Substitutions in a minibinder against a Flavobacteriales phospholipase

The site on this Flavobacteriales phospholipase mixes aromatic and aliphatic side chains with charged groups and exposed backbone. A binder must cover nonpolar surface while compensating any polar group that it withdraws from water. Here the binder is a helical protein of 63 residues.

Target sequence: MVFLKELFRTLRFTLLNKEIFYIVQKSNLEDRSPLIILLHGYGSNEKDLFSFKEYLPNDATIVSFRAPLELFQNMYAWYQIYFENNVKSFDEKSALVSKNLIIDKIKEIAKQYNCDDKRITLIGFSQGAILGFPIALMSNNLIKNLVALSGYVEDKIINFLSISSPNIYISHGINDDVIPCLDSKKTLQILDNNKIKYDYYEFNQGHGVNMDNLNSFLKWIKEKY

Starting binder sequence: MKELWKKVQGAFKRLKKTLMREMKRLGLSAGQTNRILTGYFNAYQDTAVIFEALIEEEERAKQ

Predicted complex (target, then binder):
Amino acid sequence: MVFLKELFRTLRFTLLNKEIFYIVQKSNLEDRSPLIILLHGYGSNEKDLFSFKEYLPNDATIVSFRAPLELFQNMYAWYQIYFENNVKSFDEKSALVSKNLIIDKIKEIAKQYNCDDKRITLIGFSQGAILGFPIALMSNNLIKNLVALSGYVEDKIINFLSISSPNIYISHGINDDVIPCLDSKKTLQILDNNKIKYDYYEFNQGHGVNMDNLNSFLKWIKEKY
Amino acid sequence: MKELWKKVQGAFKRLKKTLMREMKRLGLSAGQTNRILTGYFNAYQDTAVIFEALIEEEERAKQ
């Protein structure tokens, strides 16, 4: 059993799509638009957070990435997760591969759509938020603003030796039973210990983004834009 | 091997429909749903990896 699990994890890693599919809403600006990148959660797809495009600034180029691992028809993940004897684990190698693919694709997209590479905002939900932290903190100031929705900092895929200074918005639902709110509290301690500044908000919701949460980070983005 | 894999994929699709219906009927929480679907996804992927390897082997043997 244990040998088969390690074999399946290795095989899944080799099947990981090395290219990132995306959809885009072009800016109403001809040149030097801000860029907003959307990262969906586990088992979702590029259309999920893209539903927010009507609320986001129309002078931004808005791009929603599809994660490279197809879990099932139209359901994708940045990395595989597992539950064994009530212990959650994840594929660390796939998470690091996905992180690097996202960083590279953001740079490509910023050039392709003539974006202002000093005004890149990353919005991640759930698994997308978990990846958002290492992307924003370890990519040499590529990301100006991180909006991390219902995620946490995962120690195994991040280090704090690189210096990046993004603005950071963090939010969580108080009734979230997919990713407990305590995981955000632990994230705040990690960021505090590393002298990283952030703005933190809690909302009366489960695992999701209600209108109060949406309005909150939209206001924050406009202030940090 | 391709024909067998198509039949197995169909069985997985029917199982997913049954899971979604029953989890809704029983009023499972988002956390419970996430854990069950994660197990379902892992089972599908483990099966798919094996079928894809066997199909590739069969195609090479024809050459």

All structures and changes in binding are computed predictions, and none is confirmed by measurement. Each design is made from and compared with the parent sequence, meaning the best one so far. Residues belong to the binder unless assigned to the target.

(1) Predicted binding to the target after K13L is essentially unchanged. Lys13, in helix 1, only grazes target Phe72 and Gln73, whereas leucine rests against the Phe72 ring. This added nonpolar contact brings no evident benefit, and the substitution is not kept.

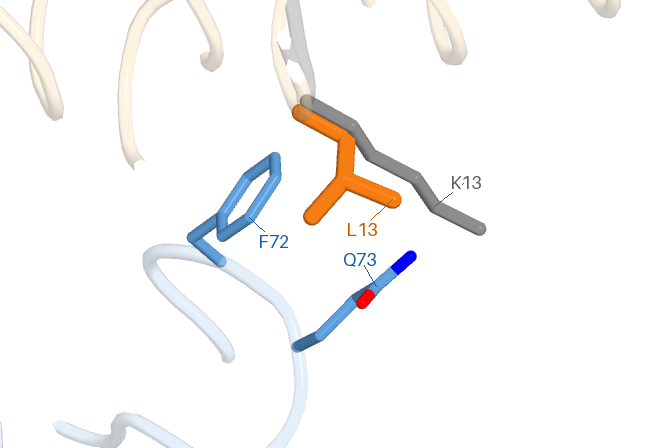
K13L beside target Phe72 and Gln73, with the old side chain in gray, the new one in orange and target residues in blue. Only one of the repeated predictions is pictured each time, with dashes for its possible hydrogen bonds; the text goes by what most predictions agree on, which may be fewer bonds.

(2) Introducing N34F into the binder raises its predicted affinity. Asn34, in helix 2, meets only target Val178, while phenylalanine also reaches target Tyr42, Ile81 and Phe83. A large nonpolar side chain probably suits this hydrophobic cluster better than a short amide does. N34F enters the parent sequence.

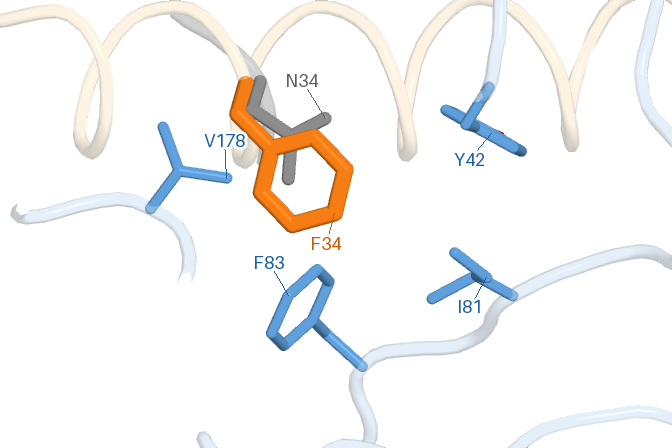
N34F with target Tyr42, Ile81, Phe83 and Val178.

(3) Computed affinity after Y40F is improved. Either ring at this helix 2 position lies against target Phe72, but binder Phe12 now joins it there, while Asn42 loses contact with target Tyr82. Removing the hydroxyl may favor a more nonpolar cluster around the target ring. Y40F is carried forward.

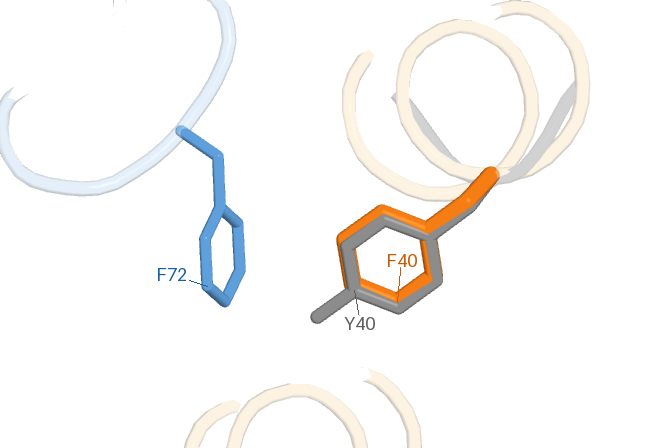
Y40F beside target Phe72.

(4) The modelled interface with K13L, tried in this new background, is about as good as that of the parent sequence. Lys13 already touches target Phe72 here, so leucine seems only to replace an existing contact. Lysine stays.

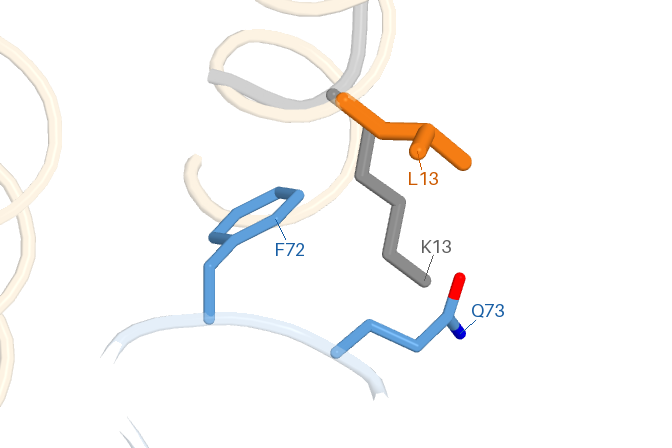
K13L with target Phe72 and Gln73.

(5) Predicted binding after K13H, A30L and Q45S is greatly reduced. In the parent sequence, Lys13 contacts target Phe72, and Ala30 in helix 2 skims target Asp177 and Val178. Further along that helix, Gln45 lies against target Leu71 and hydrogen bonds to target Arg12 and the backbone of Glu70 and Leu71. Serine may be too short to do this, but the design cannot be placed reliably and no single substitution can be blamed. All three are discarded.

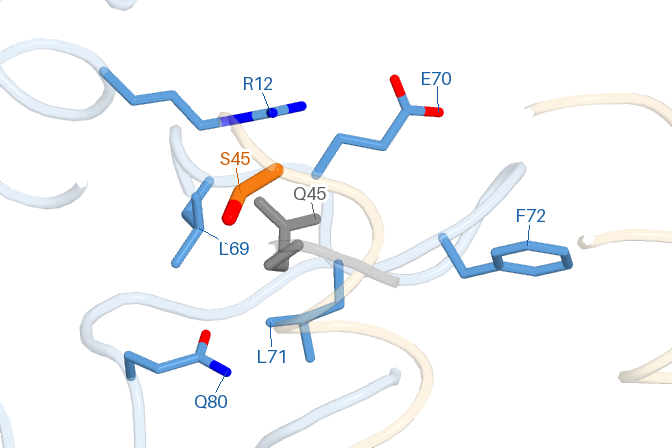
Q45S, laid onto the earlier design's pose, near target Arg12, Glu70 and Leu71.

(6) Introducing N42W into helix 2 sharply lowers the predicted affinity. Tryptophan keeps the hydrogen bond from Asn42 to the backbone of target Ile81 and adds contacts with target Arg9, Gln80 and Tyr82. However, Thr38 parts from target Tyr42 and Ile81, and Gln45 loses its bond to target Arg12. The bulky indole may gain its contacts at the expense of its neighbors' fit. Asn42 is retained.

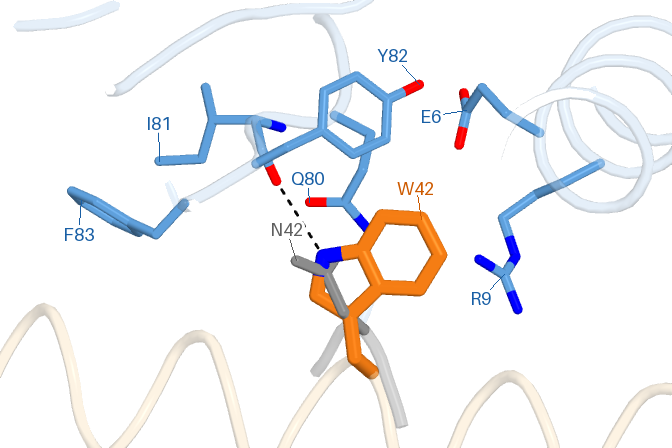
N42W with target Arg9, Gln80, Ile81 and Tyr82.

(7) Expected affinity after F40N, F41V and V49K is greatly reduced. In helix 2 of the parent sequence, Phe40 meets target Phe72, Phe41 spans target Tyr42, Leu71, Phe72 and Met75, and Val49 touches target Phe8 and Arg12. Removing two rings and placing a positive charge near an arginine could each be costly, but no dependable binding geometry emerges to show the cause. The design is set aside.

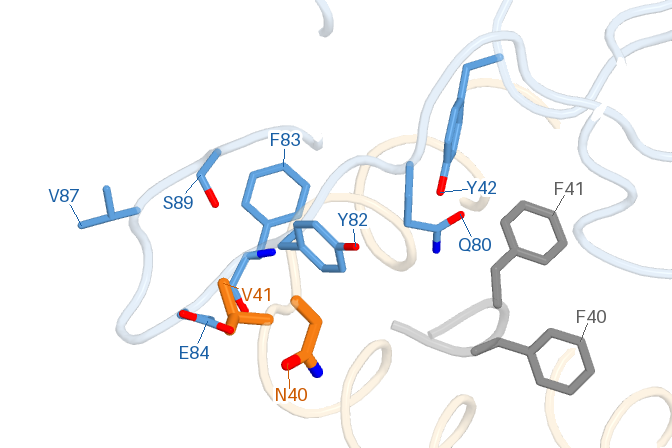
F41V and F40N, laid onto the earlier design's pose, with target Tyr42, Gln80, Tyr82 and Phe83.

(8) With E52D, the computed interface is roughly equal to that of the parent sequence. Glu52, in helix 2, forms a salt bridge with target Arg12, while the shorter aspartate makes no lasting contact. The ion pair may be worth little because water competes for both charges. Glutamate stays.

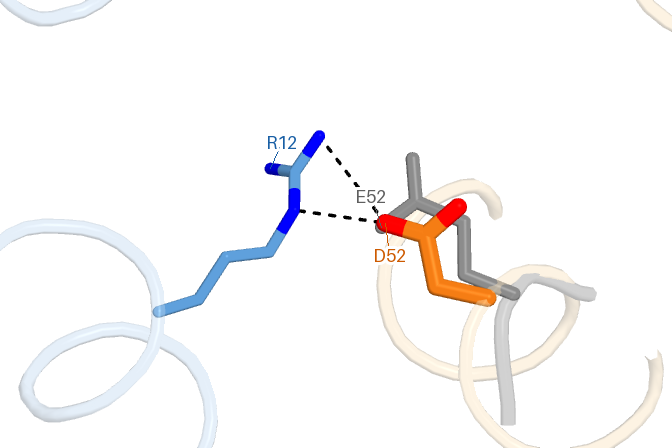
E52D near target Arg12.

(9) Predicted binding after F41V alone is about the same. Valine keeps the contacts of Phe41 with target Leu71 and Met75 but gives up target Tyr42 and Phe72. A smaller hydrophobic group apparently suffices, so this substitution by itself does not account for design 7. The parent sequence keeps Phe41.

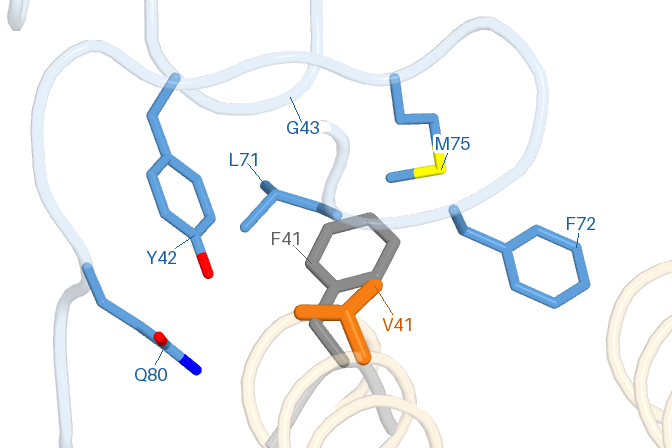
F41V with target Tyr42, Leu71, Phe72 and Met75.

(10) Introducing F34V, F40Y and F41Y lowers the modelled affinity. Val34 retains target Val178 but no longer reaches target Tyr42, Ile81 or Phe83. Both tyrosines preserve the contacts of the rings they replace, while Phe12 leaves target Phe72 and Asn42 regains target Tyr82. The result is consistent with undoing the gains of designs 2 and 3, although the share of each substitution is unknown. None is kept.

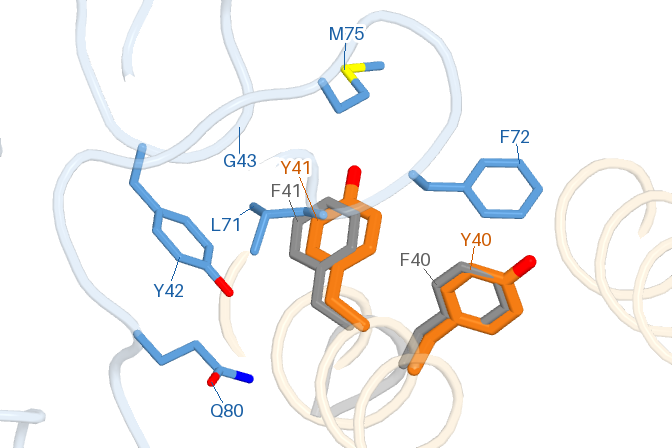
F41Y and F40Y with target Tyr42, Leu71, Phe72 and Met75.

(11) Predicted affinity after S29Y is much reduced. Ser29, in the loop before helix 2, hydrogen bonds to target Asp177, whereas tyrosine finds no stable partner. The binder shifts, and Phe34 loses target Ile81. The short hydroxyl side chain probably anchors this end of the interface in a way the long phenol cannot. Serine is retained.

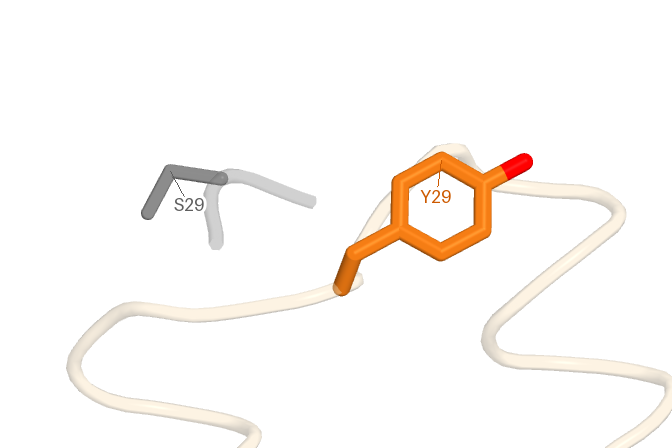
S29Y, with the old binder laid onto the new pose and no target residue near enough to be drawn.

(12) The modelled interface with A48D is on a par with that of the parent sequence. Ala48, in helix 2, hardly reaches target Arg12, and aspartate forms a salt bridge with it. As in design 8, pairing with this arginine appears to matter little. The substitution is not adopted.

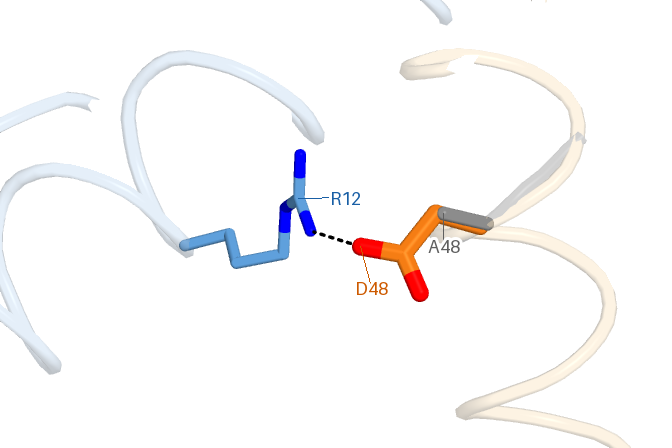
A48D near target Arg12.

(13) Predicted binding after K16Y, Q45L and A48K is improved. Tyr16, in helix 1, covers target Phe72 and Met75 as lysine did. Leu45 gives up the hydrogen bonds of glutamine, stays against target Leu71 and adds target Gln80. Lys48 has no persistent partner, and Lys13 leaves target Phe72. More nonpolar side chains at positions 16 and 45 may suit this surface, but their effects cannot be separated. All three substitutions enter the parent sequence.

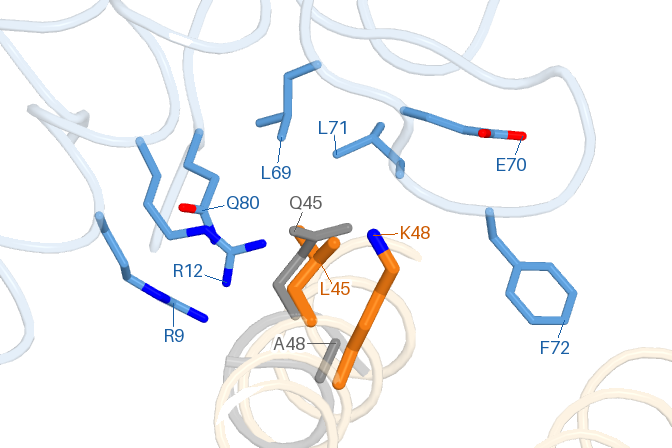
Q45L and A48K with target Arg12, Glu70, Leu71 and Gln80.

(14) Introducing F12V, R35L and T38W lowers the expected affinity. Val12, in helix 1, sits against target Phe72, which Phe12 only brushes in the current parent sequence. In helix 2, Leu35 keeps target Phe83 but lacks the arginine's hydrogen bond to target Asn86. Trp38 adds target Tyr82 and bonds to the backbone of target Ile81, while Asn42 trades its bonds to that backbone and target Gln80 for bonds to target Arg12. Disturbing this polar network may outweigh the added packing. The design is dropped.

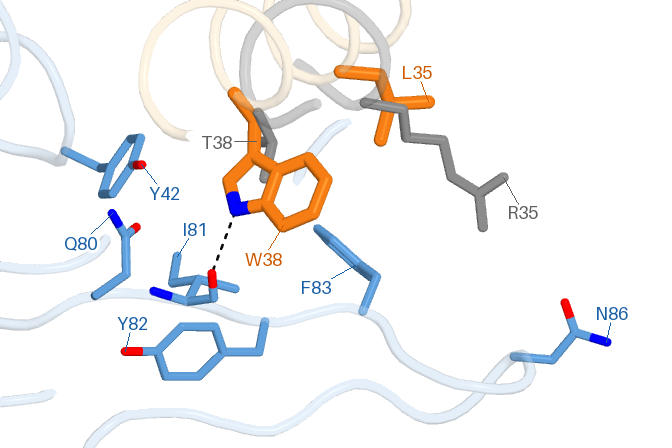
T38W and R35L with target Ile81, Tyr82, Phe83 and Asn86.

(15) Computed affinity after G31N, Y44I and L45M, all in helix 2, is reduced. Asn31 keeps the backbone hydrogen bond to target Asp177 and also leans on that residue. Ile44 replaces tyrosine against target Phe72, and Met45 extends to target Arg12 and Leu69. Asp46 and Val49 gain contacts with the target helix bearing Arg12, while Thr38 loses target Tyr42. These contacts do not readily explain the decline, and the parent sequence stands.

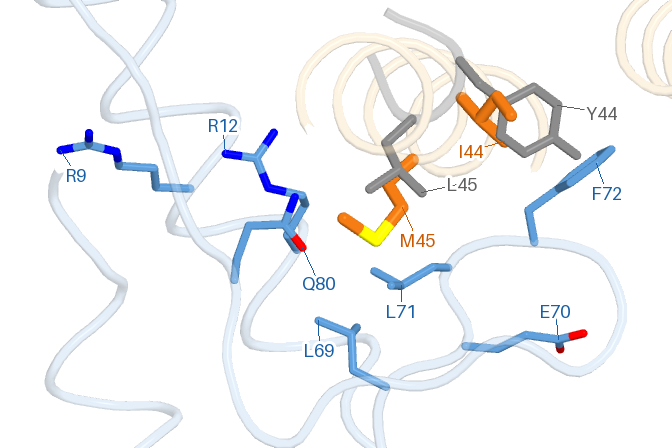
L45M and Y44I with target Arg12, Leu69, Leu71, Phe72 and Gln80.

(16) With T38I, the predicted interface roughly matches that of the parent sequence. Isoleucine meets target Tyr42, Ile81 and Phe83 just as threonine does, but Phe34 loses the latter two. These binder positions, a helical turn apart, may compete for the same surface. Thr38 stays.

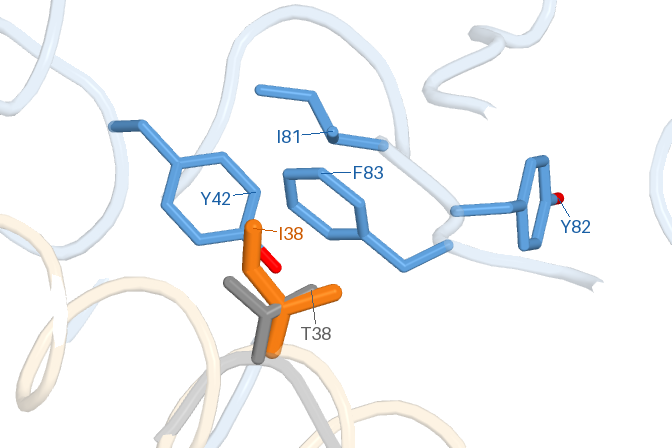
T38I with target Tyr42, Ile81, Tyr82 and Phe83.

(17) Modelled binding after G31Y is essentially unchanged. The backbone hydrogen bond to target Asp177 persists, and tyrosine now rests against that residue. Asp46 gains target Phe8 and Arg12, Val49 gains target Leu11, and Thr38 loses target Tyr42. A bond made through the backbone plausibly leaves the side chain free to vary. Glycine is retained.

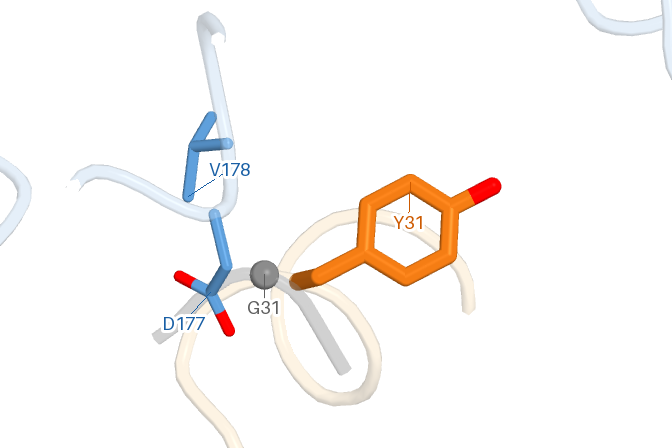
G31Y beside target Asp177 and Val178.

(18) Introducing F34L leaves the predicted affinity about level. Leucine holds target Tyr42, Ile81 and Phe83 but not target Val178, and Thr38 loses target Tyr42. Hydrophobic reach therefore seems more important at position 34 than aromaticity. Phe34 remains.

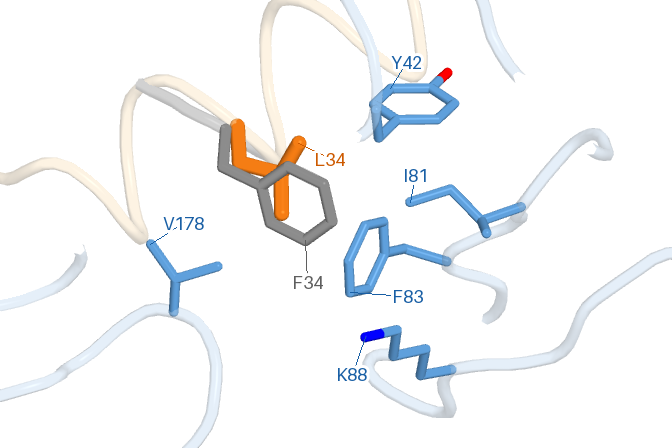
F34L with target Tyr42, Ile81, Phe83 and Val178.

The best sequence overall is design 13, which carries K16Y, N34F, Y40F, Q45L and A48K. It is predicted to bind far better than the starting binder, and its interface is modelled with confidence.

Final binder sequence: MKELWKKVQGAFKRLYKTLMREMKRLGLSAGQTFRILTGFFNAYLDTKVIFEALIEEEERAKQ

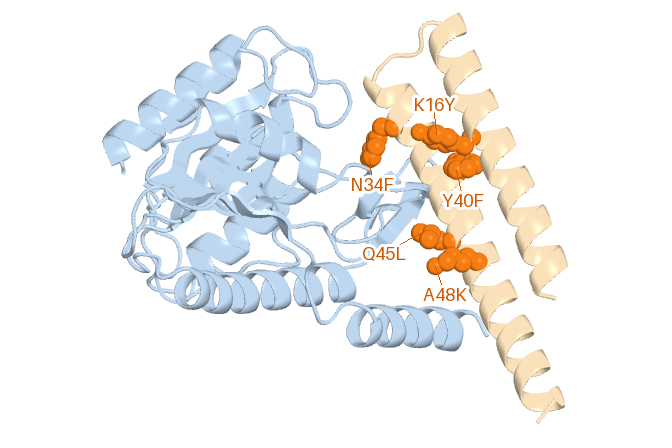
The final complex, with the target in pale blue, the binder in pale orange and side chains that differ from the start as orange spheres.

The predictions favor nonpolar coverage of two target patches. The first, formed by Tyr42, Ile81, Phe83 and Val178, suits phenylalanine or leucine at binder position 34, with threonine or isoleucine at 38. The second, formed by Leu71, Phe72 and Met75, prefers phenylalanine to tyrosine at binder position 40 and accepts phenylalanine or valine at 41. Binder Tyr16, Tyr44 and Leu45 complete this cover, although none is tested alone.

The favored polar contacts join Ser29 and the backbone of position 31 to target Asp177, and Asn42 to target Gln80 and the Ile81 backbone. The bond from Arg35 to target Asn86 may also help. Salt bridges from positions 48 or 52 to target Arg12 offer little predicted benefit. The clearest things to avoid are tyrosine at 29 and tryptophan at 42, where the predictions favor small hydrogen-bonding side chains.